# Minibinder edits against a bacterial carboxymuconolactone decarboxylase-like domain-containing protein

Target sequence: MKYILKPLQEPFSELASAIFAKYPKGKDGYIIQLFRVFANSDRFLKGKGVVGLLDKESPLSIREREIVILRVTANLNCEYEWGVHVSAFSKAAELDDKQIAATRLSAPVVDCWTKRDQLLLKSVDDLCSNAQIQLPHYDTFQNTWNLEQQLEIFALCGNYHTVSFIANTTRLDPEDTSAKFPSN

Starting binder sequence: MSKQEWSFEENLQDLASAFQSYLNTGDGEEFLKAVKETKEALPTFTPDERERMQEVIEHFTDKYNKIEKKRQ

In silico complex, binder last:
């Protein structure tokens, strides 16, 4: 028997329906493919999958969070999620077209980034490649972000690996409104 | 505490979170409420912050409208 993981269609389970319709009047609304994949497991969806760190309680700025997300998804070749975040949040994150394209570049040190942004990008690359931020810039990282922020950066890196595993493995097509990786 | 007493960054995070929730669920009621409340808070921002927030509001609203149009 072959179990094929893919975005579910309506009708959803009672739990998934309740989660998706959090508002008093509930609407038949579009749920993006990623969350419809999560809905294959009530346990997984109930924990909000791996996107629960994107709320107003985050200790990171929108810019910091989006830099981490775009760099992780770019490193993992996850156009689906990279494109969703570029489209939805680049304006709020104050990322211009050069910076957006630069998240796909192999080297994080590009003159379109502040030194703080460069450190964040390099830290993400170290986490993705080595599961460890390398010396000597780990010392500067510890002076730049507080403990809660450091944990959040680590968690975002891990969470967006999981998102990328799911989106890539299930071969999700980009959402119609999503940006695409820059062409060469 | 009303959104008029929030910092610019607190308002930005709230609006972005409301839009994320809309993307995740398709229900725009809380997002539209967040847009209205953020517009009411605009006078409390500096001129540069106000201009930036207006651009962010326009961006999210445009995306909301495009998504809603495709659902009809």
């Amino acid at each position: 028997m072959k179990y094929i993981l893919k975005p579910l269609q309506e009708p959803f389970s009672e739990l998934a329906s309740a989660i998706f319709a959090k508002y008093p009047k509930g609407k038949d609304g579009y749920i993006i493919q990623l969350f419809r994949v999560f809905a294959n497991s009530d346990r997984f969806l109930k924990g909000k999958g791996v996107v629960g760190l994107l709320d107003k309680e985050s200790p990171l700025s929108i810019r910091e969070r989006e830099i981490v997300i775009l760099r992780v998804t770019a490193n993992l070749n996850c156009e689906y999620e990279w494109g969703v975040h570029v489209s939805a949040f680049s304006k709020a994150a104050e990322l211009d077209d050069k910076q957006i394209a630069a998240t796909r570049l192999s080297a994080p040190v590009v003159d379109c980034w502040t030194k703080r942004d460069q450190l964040l990008l390099k830290s993400v690359d170290d986490l993705c490649s080595n599961a460890q931020i390398q010396l000597p810039h780990y010392d500067t990282f510890q002076n730049t972000w507080n403990l809660e922020q450091q944990l959040e950066i680590f968690a975002l890196c891990g969470n967006y690996h999981t998102v990328s595993f799911i989106a890539n493995t299930t071969r999700l097509d980009p959402e119609d409104t999503s940006a695409k990786f820059p062409s060469n | 505490m009303s959104k008029q007493e929030w910092s610019f960054e607190e308002n930005l995070q709230d609006l972005a979170s409301a839009f994320q929730s809309y993307l995740n669920t398709g229900d725009g009621e809380e997002f539209l409420k967040a847009v209205k409340e953020t517009k009411e808070a605009l006078p409390t921002f500096t001129p540069d912050e106000r201009e930036r927030m207006q651009e962010v509001i326009e961006h999210f609203t445009d995306k909301y409208n495009k998504i809603e149009k495709k659902r009809q």

All structures and outcomes described here were computed by a model, and none was measured in an experiment.

## The binder's first and third helices

The first candidate put aspartate in place of Ser21 in the binder's first helix, and glutamate in place of Val56 and lysine in place of Arg71 in its third. The starting design had no reliable placement on the target, so the old residues had no assignable contacts. The candidate ranked worse. It too lacked a dependable pose, leaving no structural explanation.

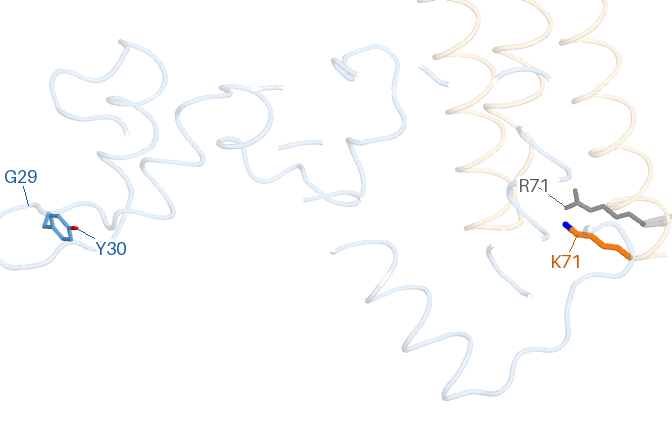
Lysine in place of binder Arg71, with target Gly29 and Tyr30; in close-ups the old side chain is gray, the new one orange and the target's residues blue. Dashes in these pictures mark polar contacts in a single prediction; some don't hold up in repeat predictions, and the text doesn't count them.

Next came glutamine in place of His59 and leucine in place of Arg71, both in the third helix and both without known partners. The ranking hardly moved. The binder's placement remained uncertain, and the starting design stayed the running best.

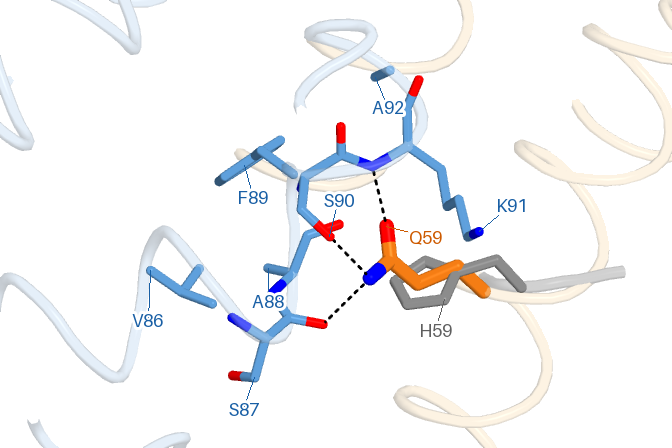
Glutamine in place of binder His59, with the target stretch from Val86 to Ala92.

The third candidate had tyrosine in place of Phe8, early in the first helix, and methionine in place of Lys70, late in the third. Again, the old residues had no known contacts. Computed binding went up, and both edits entered the running best. The binder now had a credible pose, with Met70 against target Asp176 and Thr177 and Tyr8 just grazing target Glu94. An uncharged, flexible side chain may have settled on that target loop more readily than lysine, though the two edits were not tested apart.

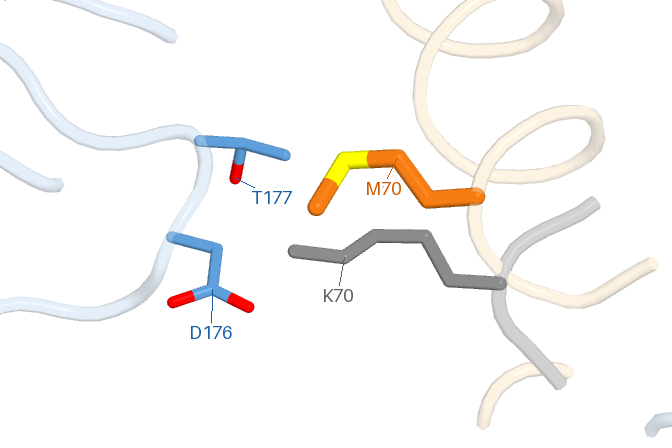
Methionine in place of binder Lys70, with target Asp176 and Thr177.

## Around target Phe89 and the binder's first loop

Asparagine in place of Asp27 was paired with aspartate in place of Phe60. Asp27, in the binder loop after the first helix, lay against target Pro24 and Lys25 and hydrogen-bonded to the latter's backbone. Phe60, in the third helix, rested on target Phe89 and Ala92. The result was a predicted draw, and neither edit was kept.

Asn27 preserved the loop contacts and added target Gly26, while Asp60 only brushed target Lys91. The pose shifted: binder Gln13 traded a hydrogen bond to the backbone of target Leu60 for one to target Arg65, binder Glu10 and Gln20 found new packing, and binder Ser17 and His59 lost hydrogen bonds. The rearrangement may have offset the loss of the aromatic ring.

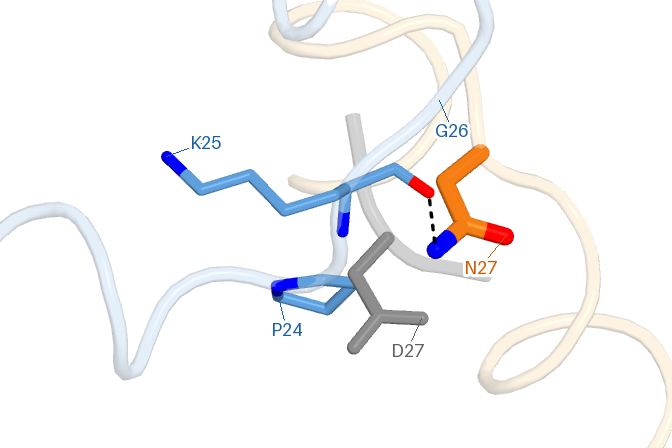
Asparagine in place of binder Asp27, with target Pro24, Lys25 and Gly26.

The fifth candidate carried methionine in place of Phe19 and glutamate in place of Asn24, both in the first helix. Phe19 had touched target Ala88 and Phe89, and Asn24 target Phe35. It ranked about level with the running best and was set aside. Met19 held only target Phe89, and Glu24 stayed on target Phe35. Elsewhere, binder Lys63 gained a hydrogen bond to target Thr177, while binder Ser17 lost one to the backbone of target Lys56 and binder Phe60 left target Ala92. These small changes plausibly cancelled.

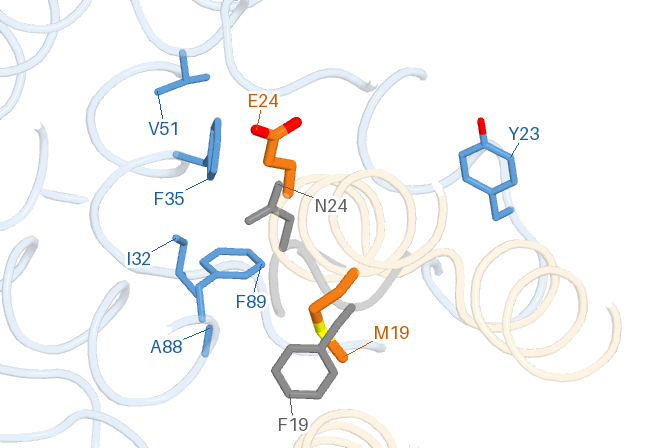
Glutamate in place of binder Asn24 and methionine in place of binder Phe19, with target residues including Phe35, Ala88 and Phe89.

Isoleucine in place of Leu12, alanine in place of Gly26 and isoleucine in place of Val56 were then tried together. Leu12 had sat on target Ile62 and Ala92, Val56 on target Lys91 and Ala92, and Gly26 had shared a backbone hydrogen bond with target Tyr30. The set was predicted to destabilize the complex greatly and was discarded. No trustworthy pose remained. Reshaped side chains may have fitted poorly around target Ala92, or the binder loop may have needed glycine's flexibility, but no one edit could be blamed.

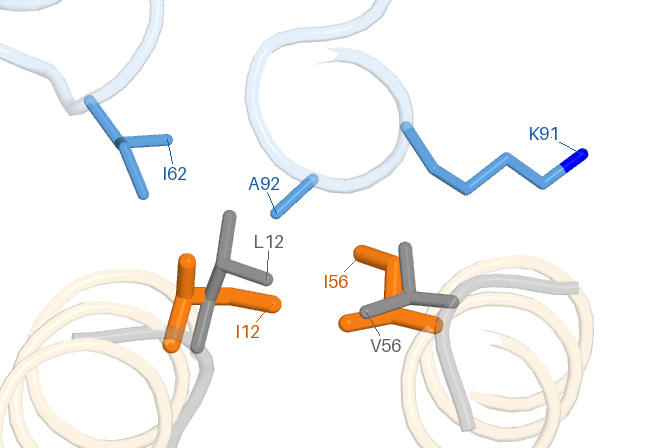
Isoleucine in place of both binder Val56 and binder Leu12, with target Ile62, Lys91 and Ala92.

## Along target Ser87 to Ala92 and Thr177

The seventh candidate combined glutamate in place of Asn24 with tyrosine in place of Lys63. Asn24 touched target Phe35, and Lys63, in the third helix, leaned on target Ser87 and hydrogen-bonded to it. This was a predicted gain, and both edits were carried forward.

Tyr63 spread across target Ser87, Ala88 and Thr177 and hydrogen-bonded to Thr177, while Glu24 remained on target Phe35. Binder Thr25 reached target Phe20 and binder Met70 reached target Tyr30, although binder Ser17 lost its bond to the backbone of target Lys56. A broad ring spanning a target helix and loop seemed the likelier contributor, since Glu24 had already appeared in a neutral pair, but tyrosine was never tested alone.

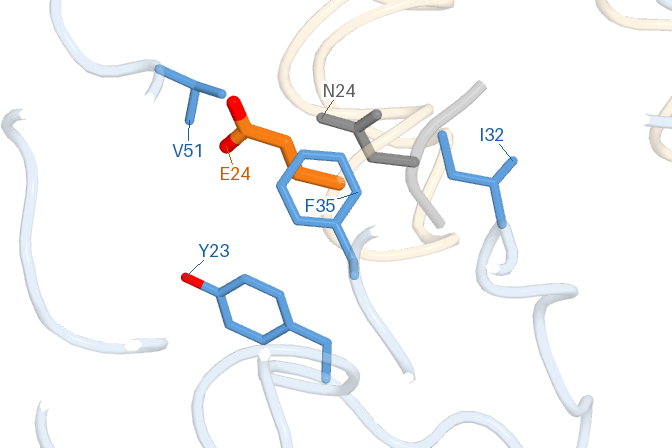
Glutamate in place of binder Asn24, with target Tyr23, Ile32, Phe35 and Val51.

Glutamate in place of Asp14 and arginine in place of Lys66 followed. Asp14, in the first helix, formed a salt bridge with target Lys56, and Lys66, in the third, made only glancing contact with target Thr177. Computed binding went down, so the running best stood. Glu14 kept the salt bridge, and Arg66 pressed against target Thr177 and hydrogen-bonded to its backbone. The contacts did not explain the decline.

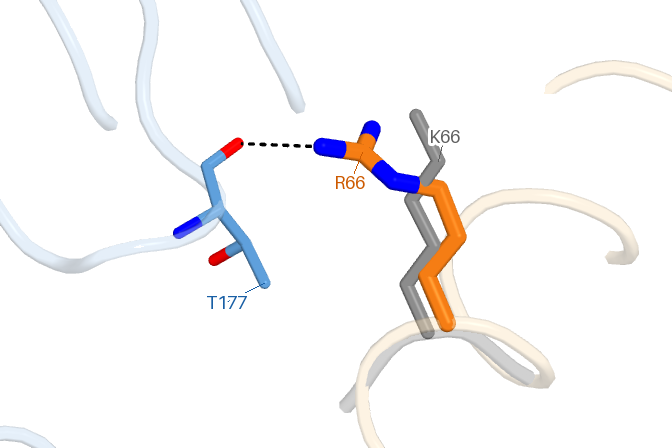
Arginine in place of binder Lys66, with target Thr177.

The ninth candidate used glutamine in place of Val56 and serine in place of Lys66. Val56 had been seated on target Lys91 and Ala92, with Lys66 at the fringe of target Thr177. The pair was expected to hurt and was dropped.

Gln56 kept valine's partners and hydrogen-bonded to their backbones, Ser66 still skimmed target Thr177, and binder His59 gained a bond to the backbone of target Ala88. However, binder Ala16 came off target Ile62 and binder Met70 off target Tyr30. The added hydrogen bonds may not have repaid the lost packing. Every candidate that replaced Val56, whether with glutamate, isoleucine or glutamine, ranked worse, hinting that a compact nonpolar group suited the spot, though each carried other edits.

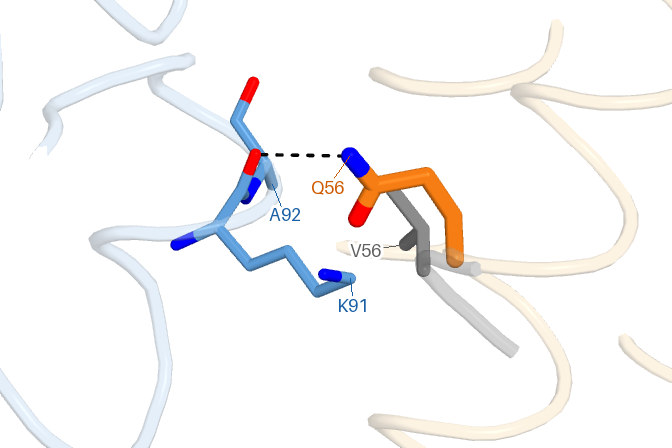
Glutamine in place of binder Val56, with target Lys91 and Ala92.

Then came tyrosine in place of Phe19 and serine in place of Met70. Phe19 lay on target Ala88 and Phe89, and Met70 on target Tyr30 and Thr177. A large predicted loss followed, and neither edit survived. The binder could no longer be placed with confidence. A hydroxyl at position 19 may have been unwelcome in a nonpolar patch that had tolerated methionine, and serine was probably too short to cover what Met70 had. Either could have been responsible.

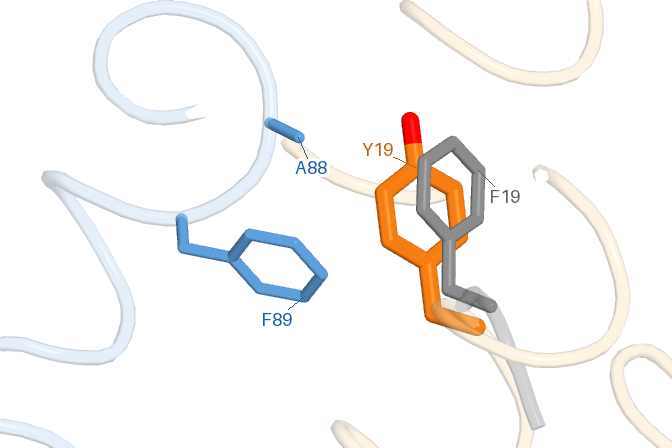
Tyrosine in place of binder Phe19, with target Ala88 and Phe89.

## Target Leu54 to Ile62 and the neighboring helix

The eleventh candidate made three edits in the first helix: phenylalanine in place of Gln13, glutamate in place of Asp14 and aspartate in place of Gln20. Gln13 had nestled against target Lys56 and Ile62 and hydrogen-bonded to the backbone of target Leu60. Asp14 had paired with target Lys56, and Gln20 had touched target Leu54. The candidate ranked far worse and was rejected. With no reliable pose, the cause was uncertain. Phenylalanine could not supply glutamine's hydrogen bond, and aspartate would have brought a charge close to a leucine.

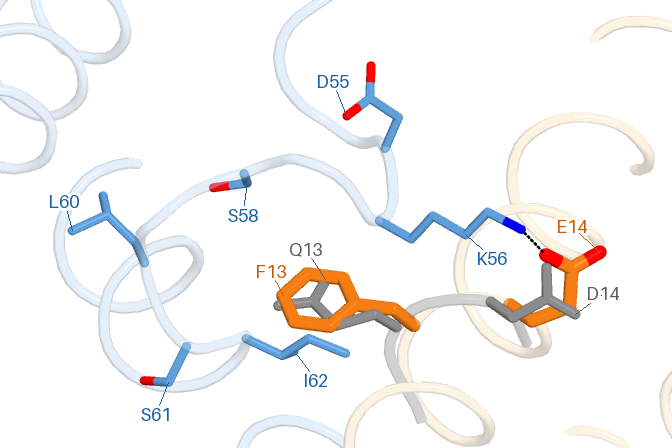
Phenylalanine in place of binder Gln13 and glutamate in place of binder Asp14, with target residues including Lys56, Leu60 and Ile62.

Leucine in place of Phe45 was tried with asparagine in place of His59. Phe45, in a binder loop, had no lasting contact with the target. His59 hydrogen-bonded to the backbone of target Ser87 and rested on target Lys91. Computed binding rose sharply, making this the running best. Yet Asn59 made the same contacts as histidine, Leu45 likewise had no steady partner, and binder Thr25 lost target Phe20. The contacts offered no explanation; an effect on the binder's own fold was possible but not shown.

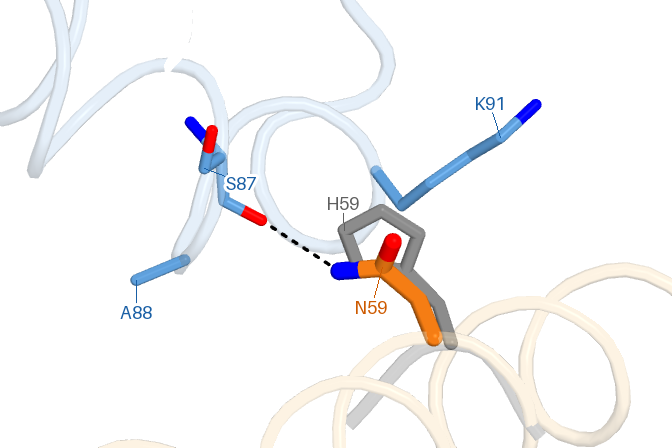
Asparagine in place of binder His59, with target Ser87, Ala88 and Lys91.

## Target Tyr30, Ile32 and Phe89

The thirteenth candidate had methionine in place of Phe19, threonine in place of Glu29 and leucine in place of Met70. Phe19 touched target Ala88 and Phe89, Met70 now touched only target Tyr30, and Glu29, in the second helix, had no steady partner. The edits were predicted to stabilize the complex, and all three joined the running best.

Leu70 covered both target Tyr30 and Thr177, Met19 kept target Phe89, and Thr29 made no lasting contact. Binder Tyr8 and Gly26 gained hydrogen bonds to target Glu94 and Tyr23, respectively, and binder Ile67 reached target Thr177. Binder Asn59 and Tyr63 lost their hydrogen bonds to the target. Fuller nonpolar packing around target Thr177 may have outweighed those losses, though credit could not be divided.

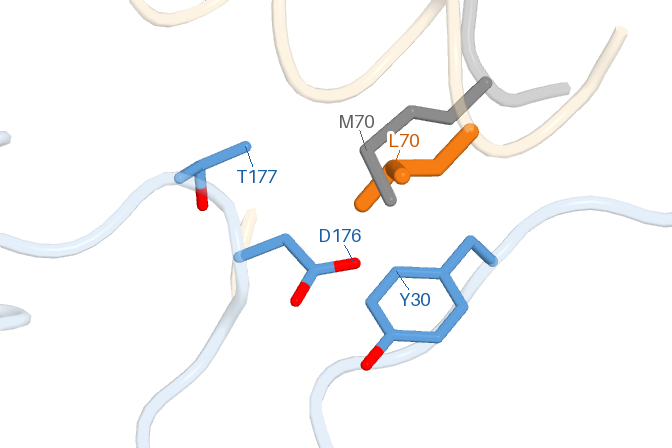
Leucine in place of binder Met70, with target Tyr30, Asp176 and Thr177.

Another candidate put leucine in place of Gln13 and phenylalanine in place of Leu23, both in the first helix. Gln13 still touched target Lys56 and Ile62 and bonded to the backbone of target Leu60, while Leu23 lay against target Ile32 and Phe89. The pair was expected to hurt badly and was not adopted.

Leu13 kept the packing but lost the hydrogen bond. Phe23 added target Val84 and Ala88 to leucine's partners. Binder Tyr63 regained its bond to target Thr177, and binder Tyr8 lost its bond to target Glu94. The ring may have crowded its site, or position 13 may have needed a polar tip, which would also fit the earlier result with phenylalanine there.

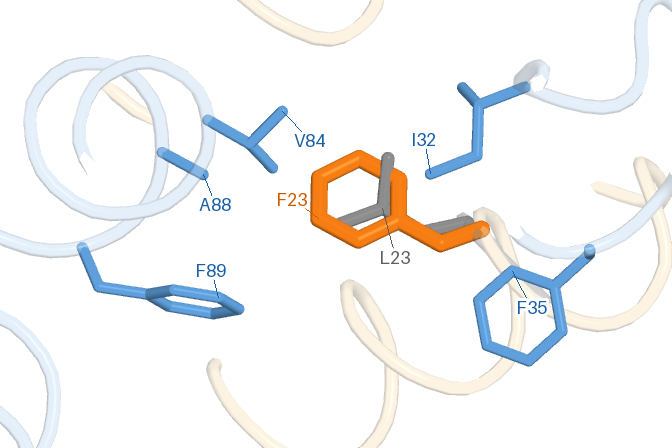
Phenylalanine in place of binder Leu23, with target Ile32, Phe35, Val84, Ala88 and Phe89.

The fifteenth candidate introduced arginine in place of Leu12, which sat on target Ile62 and Ala92, and asparagine in place of Leu23, which sat on target Ile32 and Phe89. Computed binding fell steeply, and the running best was unchanged. No dependable pose emerged. Both edits put polar groups on nonpolar surfaces, a likely cost. Together with the isoleucine and phenylalanine candidates, this suggested that leucine's shape mattered at these positions as well as its hydrophobicity, though neither was varied alone.

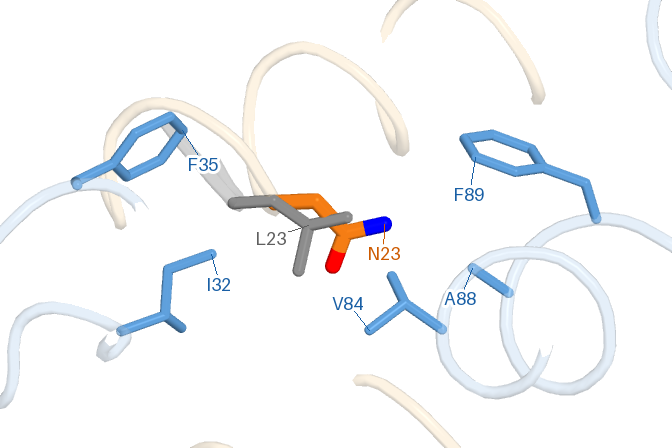
Asparagine in place of binder Leu23, with target Ile32, Phe35, Val84, Ala88 and Phe89.

## What this target wants from a binder

The thirteenth candidate was the best overall, ranking far better than the start and having a confidently predicted interface. It carried forward Tyr8, Met19, Glu24, Thr29, Leu45, Asn59, Tyr63 and Leu70.

Final binder sequence: MSKQEWSYEENLQDLASAMQSYLETGDGTEFLKAVKETKEALPTLTPDERERMQEVIENFTDYYNKIEKLRQ

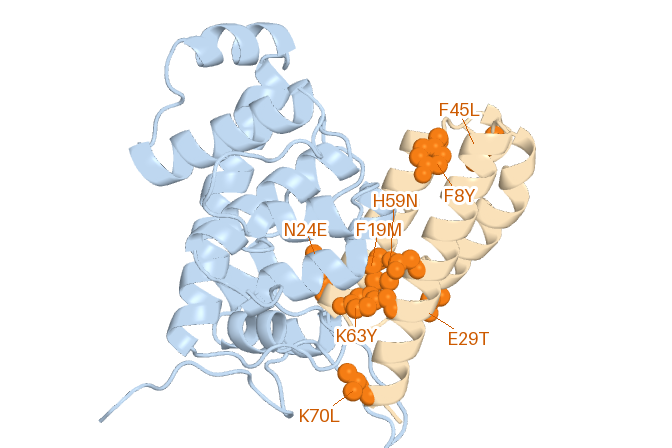
The whole final complex, with the target pale blue, the binder pale orange and the side chains that differ from the start as orange spheres.

The predictions favored a nonpolar center formed by the binder's first and third helices. Binder Leu12, Ala16, Met19, Leu23 and Phe60 together covered target Ile32, Ile62, Phe89 and Ala92, with a compact Val56 against target Lys91 and Ala92. Farther along the third helix, they favored a broad tyrosine at 63, across target Ser87, Ala88 and Thr177, and a sizeable nonpolar side chain at 70, on target Tyr30 and Thr177.

Polar contacts bordered that center. Binder Gln13 bonded to the backbone of target Leu60, binder Asp14 and Glu24 formed salt bridges with target Lys56 and Lys48, respectively, binder Tyr8 bonded to target Glu94, and binder Arg71 engaged target Tyr23 and Tyr30. Leu45 and Asn59 were favored as a pair, for reasons the contacts did not reveal.

Because edits always came in groups, the cautions remained inferences. The predictions argued against replacing binder Leu12, Leu23 or Val56, even with other nonpolar residues, against removing the polar tip of Gln13, and against combining a hydroxyl at 19 with a short polar residue at 70. Extra hydrogen bonds or a larger contact area did not by themselves ensure stronger predicted binding.